Scientist: The target is a DUF86 domain-containing protein: MEKLSECLTKLEPLKTKSFDDFEQDPYLRDIVERNLEVAAQCCIDIANRVISIEDLEKPEDYYSAFITLGQAGILPLKFARSFAGIAGFRNILVHEYIQIDWHEVYRNLHRLDDFYHFADCIKAWMKK

The starting antibody Fv, numbered sequentially along each chain, is: VH: QVQLQESGPGLVKPSQTLSLTCSFSGFSDLNDYPRSGWIRQPSGKGLEWLAYISLKDVAIYNPSLKSRLTISKDTSKNQVSLKITSVTAADTAVYFCARLRYYSFDYWGQGTLVTVSS VL: DIQMTQSTSSLSASVGDRVTITCRASQRIDDYVAWYQQKPGKAVKLLIYYVDTLQSGVPSRFSGSGSGTDYTLTISSLQQEDFATYFCQQYDLTLYTFGQGTKLEIK

Every structure and binding outcome here is computed rather than measured.

The first step changes heavy-chain Arg101 to His and Tyr103 to Lys, and light-chain Tyr32 to His. Arg101 pairs with target Asp120, and both tyrosines contact target Arg111 and Asp114. What happens?

Colleague: The modelled interaction gets much weaker. No reliable pose emerges, and the three effects can't be separated.

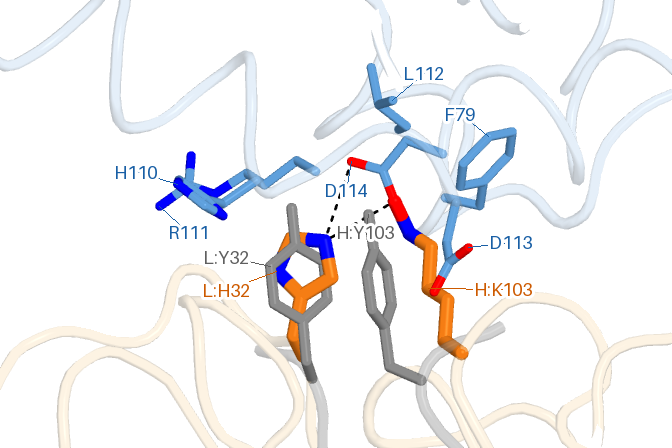
Heavy-chain Tyr103 to Lys and light-chain Tyr32 to His near target Arg111 and Asp114, with old side chains gray, new ones orange and target residues blue. Each close-up shows one of several predicted models, with close polar atoms joined by dashes; the discussion ignores those that don't recur across predictions.

Scientist: What about light-chain Tyr32 to Lys and Leu93 to Gln? The tyrosine hydrogen-bonds to target Asp114, and the leucine rests against target Arg107 and His110.

Colleague: That is computed to be very unfavorable, with no dependable placement. Lysine may be unwelcome beside target Arg111.

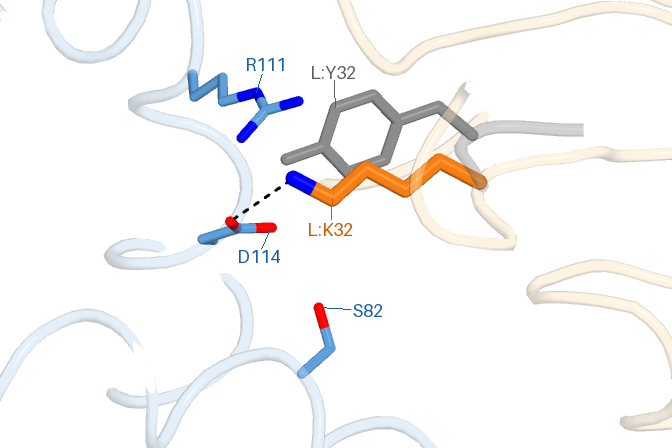
Light-chain Tyr32 to Lys near target Arg111 and Asp114.

Scientist: And heavy-chain Arg35 to Asp and Tyr102 to His, with light-chain Tyr50 to Phe? On the target, these respectively contact Glu12 and Asp113; Asp113, His117 and Asp120; and Phe79.

Colleague: The modelled interaction gets far weaker and the pose is uncertain. Disrupting bonds to the target's acids is a plausible cause.

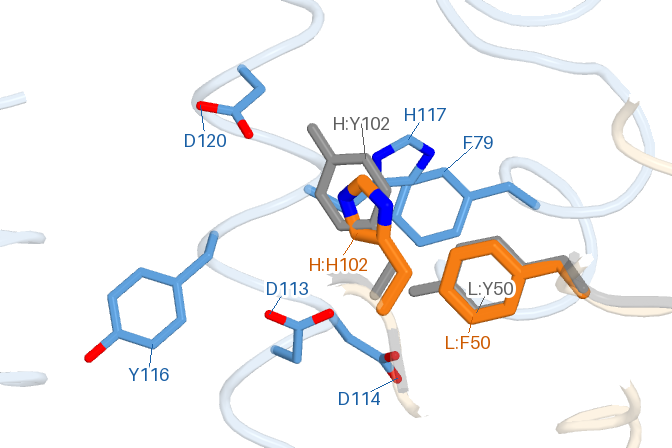
Heavy-chain Tyr102 to His and light-chain Tyr50 to Phe near target Phe79, His117 and Asp120.

Scientist: Next come heavy-chain Arg35 to Glu and Lys56 to Arg, with light-chain Thr94 to Asn. Arg35 salt-bridges target Glu12 and Asp113, Lys56 touches target Thr9, and Thr94 touches target His110.

Colleague: Predicted binding is about unchanged, so the start remains the current lead. Glu35 faces like charges, perhaps offset by new hydrogen bonds: Arg56 to target Thr9, and Asn94 to target His110 and the Lys15 backbone.

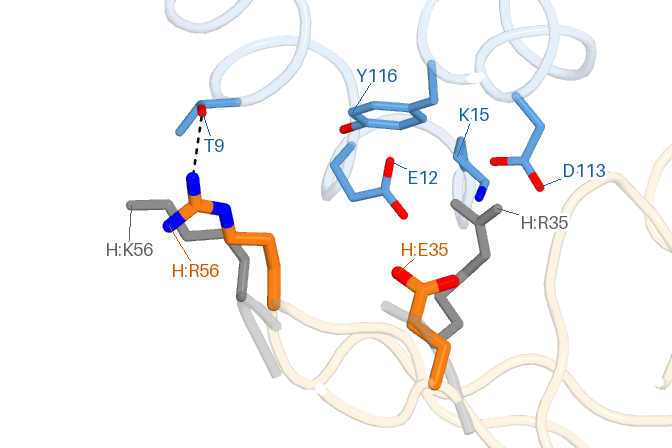
Heavy-chain Arg35 to Glu and Lys56 to Arg near target Thr9, Glu12 and Asp113.

Scientist: How about heavy-chain Tyr52 to Trp and Val58 to Arg? Tyr52 hydrogen-bonds to target Lys15, and Val58 lies against target Glu12 and Pro13.

Colleague: The pair is computed to be strongly unfavorable. Larger side chains might crowd this patch, though there is no trustworthy pose to check.

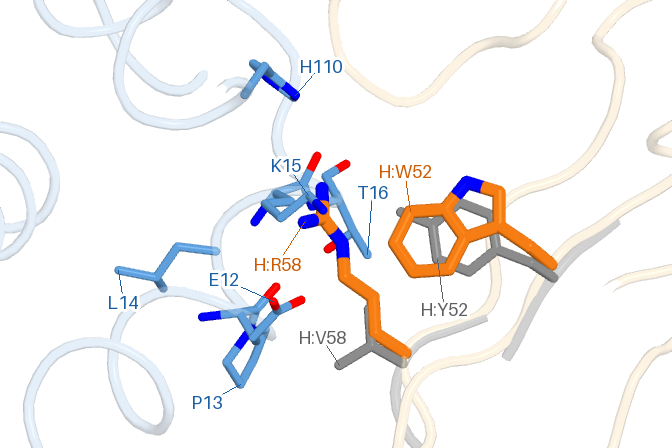
Heavy-chain Val58 to Arg and Tyr52 to Trp, overlaid on the earlier pose near target Glu12, Pro13 and Lys15.

Scientist: Take heavy-chain Arg35 to Lys, at the bridges to target Glu12 and Asp113, with light-chain Thr94 to Asn, against target His110.

Colleague: The modelled interaction gets stronger, making this the current lead. Lys35 keeps both salt bridges, while Asn94 hydrogen-bonds to target His110 and the Lys15 backbone. Adding bonds while keeping charges matched probably helps.

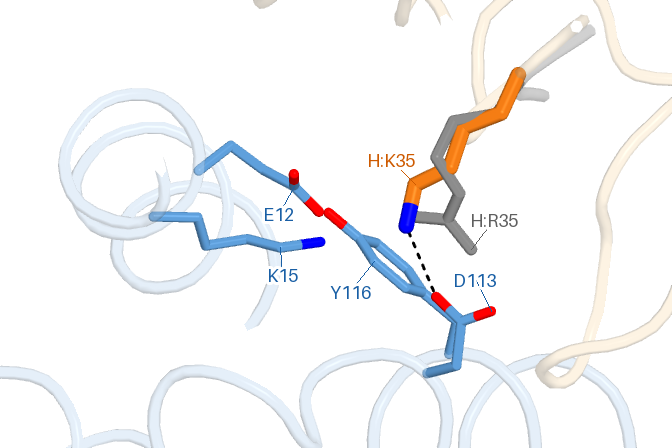
Heavy-chain Arg35 to Lys near target Glu12, Lys15 and Asp113.

Scientist: Now heavy-chain Tyr33 to Gln, with light-chain Asp52 to Lys and Tyr91 to Val? The originals contact target Tyr116, Lys78 and His110, respectively.

Colleague: Predicted binding is much weaker, without a settled pose. A salt bridge to target Lys78 may turn into repulsion, and two aromatic rings also disappear.

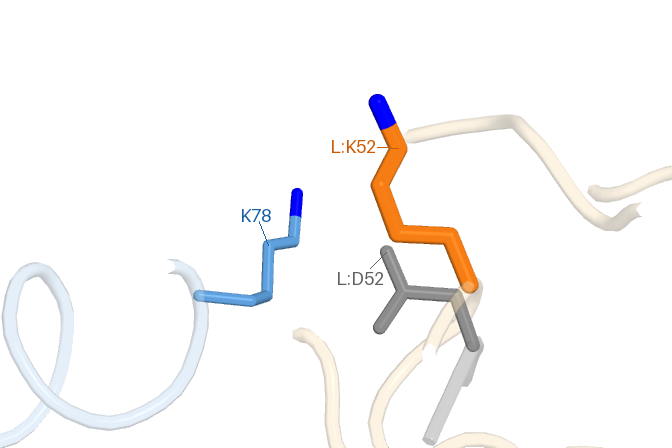
Light-chain Asp52 to Lys near target Lys78.

Scientist: What of heavy-chain Val58 to Lys and Tyr103 to Arg? Val58 touches target Glu12 and Pro13, while Tyr103 hydrogen-bonds to target Arg111, Asp113 and Asp114.

Colleague: This step is computed to be highly unfavorable, leaving the placement unclear. Long, positive side chains may fit poorly at either site.

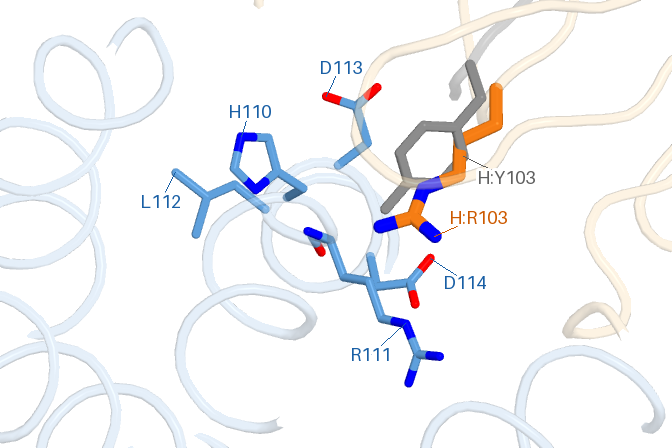
Heavy-chain Tyr103 to Arg near target Arg111, Asp113 and Asp114.

Scientist: Consider heavy-chain Tyr33 to Val and light-chain Tyr32 to Asn. The former ring meets target Tyr116, the latter target Arg111 and Asp114.

Colleague: The modelled interaction holds about steady, and the current lead stays. Val33 has no lasting contact and Asn32 only grazes target Arg111, suggesting neither ring is essential.

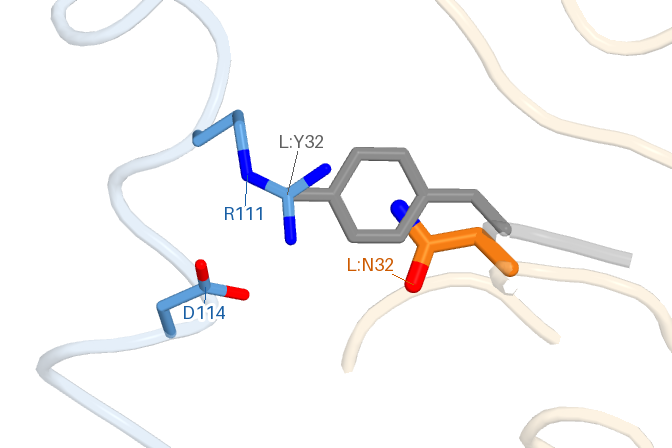
Light-chain Tyr32 to Asn near target Arg111 and Asp114.

Scientist: And heavy-chain Tyr103 to Asn with light-chain Asn94 to Gly? Tyr103 bonds to target Arg111, Asp113 and Asp114, and Asn94 to target Lys15 and His110.

Colleague: That is computed to be roughly neutral and isn't kept. Asn103 retains contact with target Asp113, including a backbone hydrogen bond, and Gly94 hardly reaches target His110. The contacts don't explain why the losses cost so little.

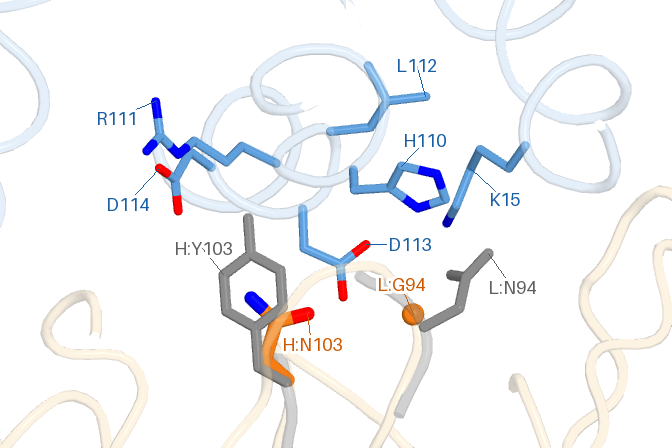
Heavy-chain Tyr103 to Asn and light-chain Asn94 to Gly near target His110, Asp113 and Asp114.

Scientist: Next is heavy-chain Lys35 to Asn, with light-chain Tyr32 to Trp and Tyr91 to Phe. Their respective target partners are Glu12 and Asp113; Arg111 and Asp114; and His110.

Colleague: The modelled interaction gets weaker. Trp32 spreads over target Phe79, Asp114 and His117, but Asn35 loses the salt bridges, and Phe91 lacks a hydroxyl for target His110's backbone. Those losses probably dominate.

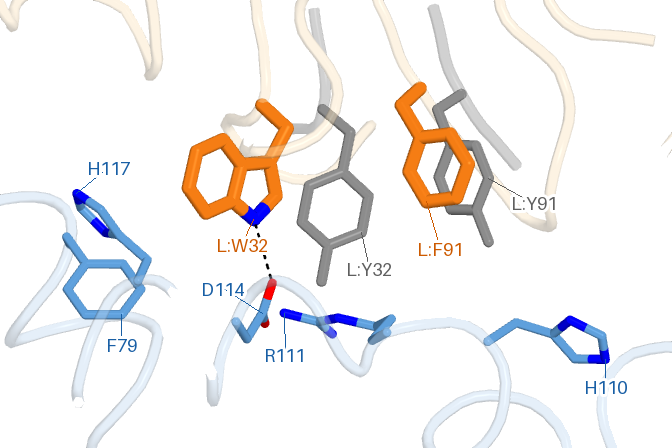
Light-chain Tyr32 to Trp and Tyr91 to Phe near target Phe79, His110 and Asp114.

Scientist: What about heavy-chain Val58 to Ile, against target Glu12 and Pro13, with light-chain Asn94 to Gly, at target Lys15 and His110?

Colleague: Predicted binding stays similar, so neither mutation carries forward. Ile58 rests on target Pro13, and Gly94 just brushes target His110. Another branched hydrophobic residue seems acceptable.

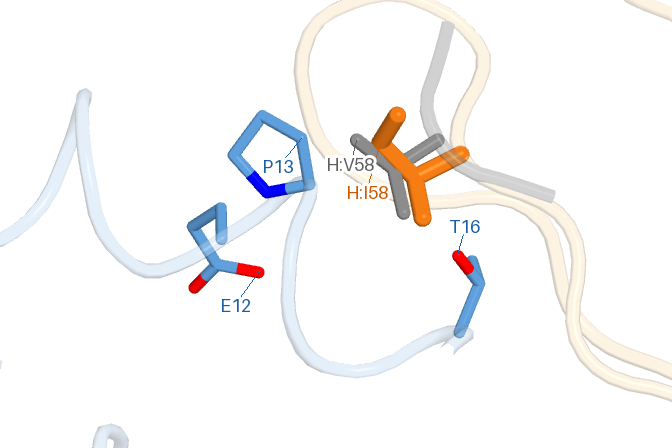
Heavy-chain Val58 to Ile near target Glu12 and Pro13.

Scientist: Then heavy-chain Tyr102 to Gln and light-chain Asn94 to Ala? Tyr102 leans on target His117 and bonds to target Asp113 and Asp120. Asn94 bonds to target Lys15 and His110.

Colleague: The modelled interaction gets far weaker. Gln102 scarcely reaches the target, while Ala94 still touches target His110. Since glycine is tolerated at light-chain 94, losing the tyrosine is the likelier cause.

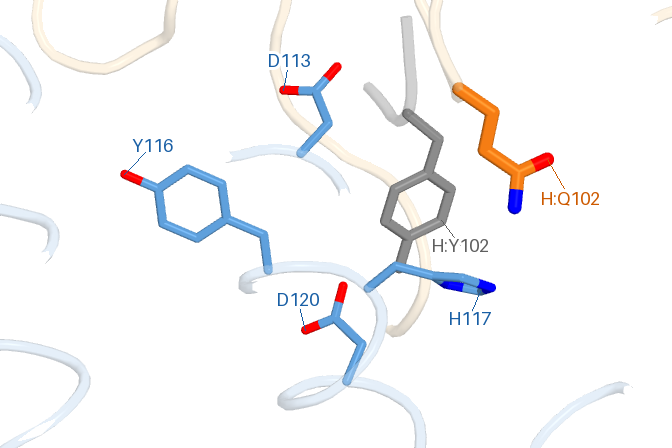
Heavy-chain Tyr102 to Gln near target Asp113, His117 and Asp120.

Scientist: How do heavy-chain Ala59 to Lys and light-chain Asp52 to Glu fare? Ala59 grazes target Thr16, and Asp52 salt-bridges target Lys78.

Colleague: They are computed to be favorable, and both join the current lead. Lys59 still only grazes target Thr16. Glu52 trades the salt bridge for a hydrogen bond to target Lys78's backbone. Its longer reach may help, though neither mutation is tested alone.

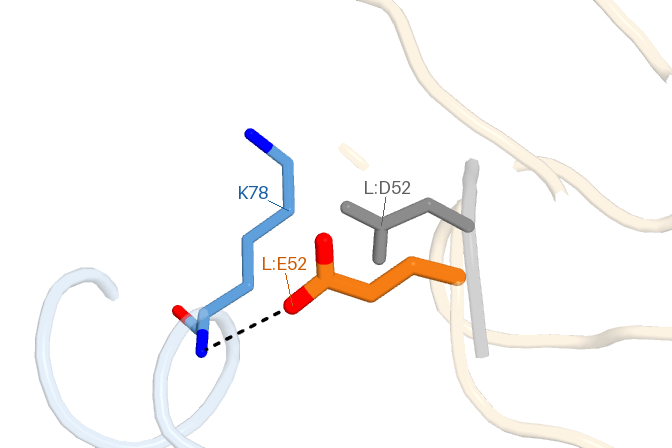
Light-chain Asp52 to Glu near target Lys78.

Scientist: Now heavy-chain Arg101 to Lys, with light-chain Tyr50 to Phe and Gln55 to Glu? Arg101 pairs with target Asp120, Tyr50 contacts target Phe79, Asp114 and His117, and Gln55 has no consistent partner.

Colleague: The modelled interaction gets stronger, and the current lead takes all three. Phe50 settles against target Lys78, Phe79 and Ser82, while Lys101 and Glu55 make no lasting contact. Heavy-chain Tyr102 gains target Tyr116. Improved packing may outweigh the lost salt bridge and hydrogen bonds, including light-chain Glu52's.

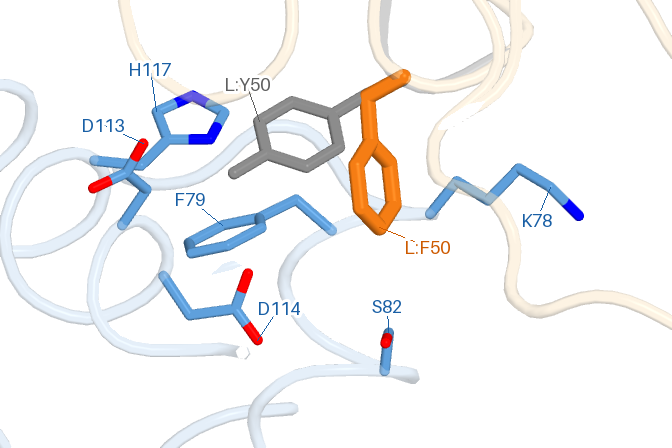
Light-chain Tyr50 to Phe near target Lys78, Phe79 and Ser82.

Scientist: And heavy-chain Val58 to Pro with light-chain Asn94 to Ile? Val58 still meets target Glu12 and Pro13, and Asn94 target Lys15 and His110.

Colleague: That is computed to be unfavorable. Pro58 makes only glancing contact, Ile94 touches target His110 without hydrogen bonding, and heavy-chain Lys35 loses its bridge to target Glu12. The whole patch seems to loosen.

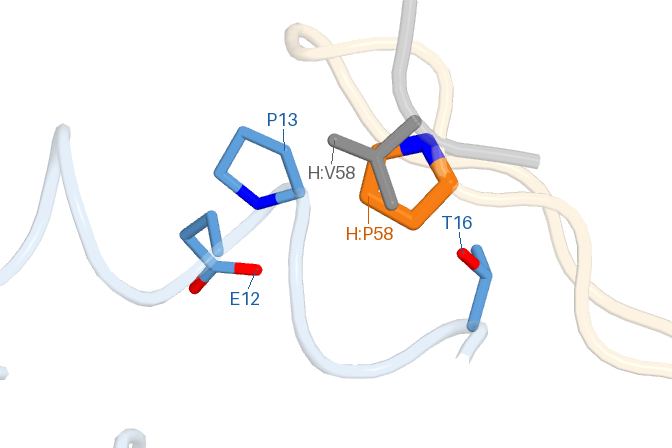
Heavy-chain Val58 to Pro near target Glu12, Pro13 and Thr16.

Scientist: What about heavy-chain Lys35 to Glu and light-chain Glu52 to Asp? Lys35 bridges target Glu12 and Asp113, and Glu52 lies against target Lys78.

Colleague: The modelled interaction gets weaker. Asp52 still touches target Lys78, but Glu35 sits beside two acids. Repulsion is the likely cost, without the added hydrogen bonds that accompany this glutamate in the earlier step.

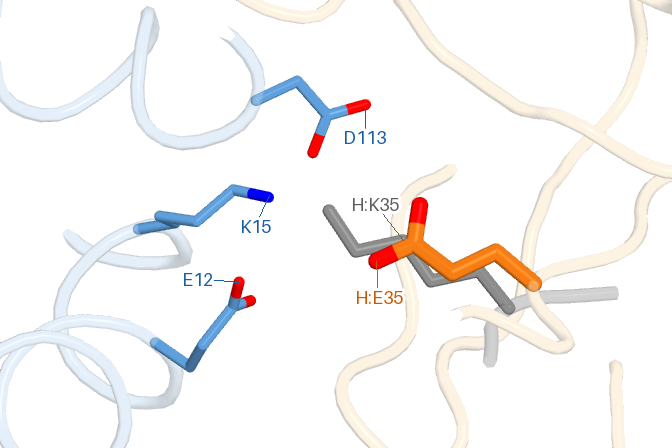
Heavy-chain Lys35 to Glu near target Glu12, Lys15 and Asp113.

Scientist: Which design comes out best?

Colleague: The current lead, with heavy-chain Arg35 to Lys, Ala59 to Lys and Arg101 to Lys, and light-chain Tyr50 to Phe, Asp52 to Glu, Gln55 to Glu and Thr94 to Asn. Its modelled interaction is much stronger than the start's, with moderate confidence in the interface. Its sequence is: VH: QVQLQESGPGLVKPSQTLSLTCSFSGFSDLNDYPKSGWIRQPSGKGLEWLAYISLKDVKIYNPSLKSRLTISKDTSKNQVSLKITSVTAADTAVYFCARLKYYSFDYWGQGTLVTVSS VL: DIQMTQSTSSLSASVGDRVTITCRASQRIDDYVAWYQQKPGKAVKLLIYFVETLESGVPSRFSGSGSGTDYTLTISSLQQEDFATYFCQQYDLNLYTFGQGTKLEIK

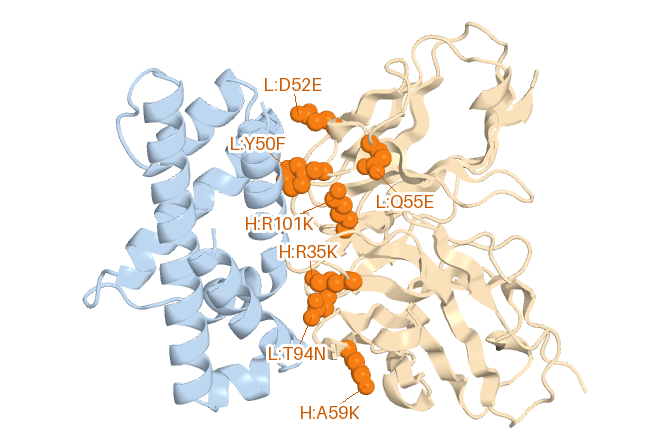
The final complex, with the target pale blue, the binder pale orange and side chains that differ from the start as orange spheres.

Scientist: So what does this target want from a binder?

Colleague: On the heavy chain, the predictions favor tyrosine at 102 against target Tyr116, His117 and Asp120, a positive residue at 35 between target Glu12 and Asp113, and valine or isoleucine at 58 against target Pro13.

On the light chain, they favor phenylalanine at 50 beside target Phe79, acids at 31 and 52 near target Lys78, and acids at 30 and 92 facing target Arg107, although of those acids only 52 is varied. Light-chain Tyr91 and Asn94 hydrogen-bond to target His110, with glycine also tolerated at 94.

The predictions disfavor positive side chains at heavy-chain 58 and 103 or light-chain 32 and 52, and replacing heavy-chain Tyr102. Every step combines mutations, so each preference remains an inference.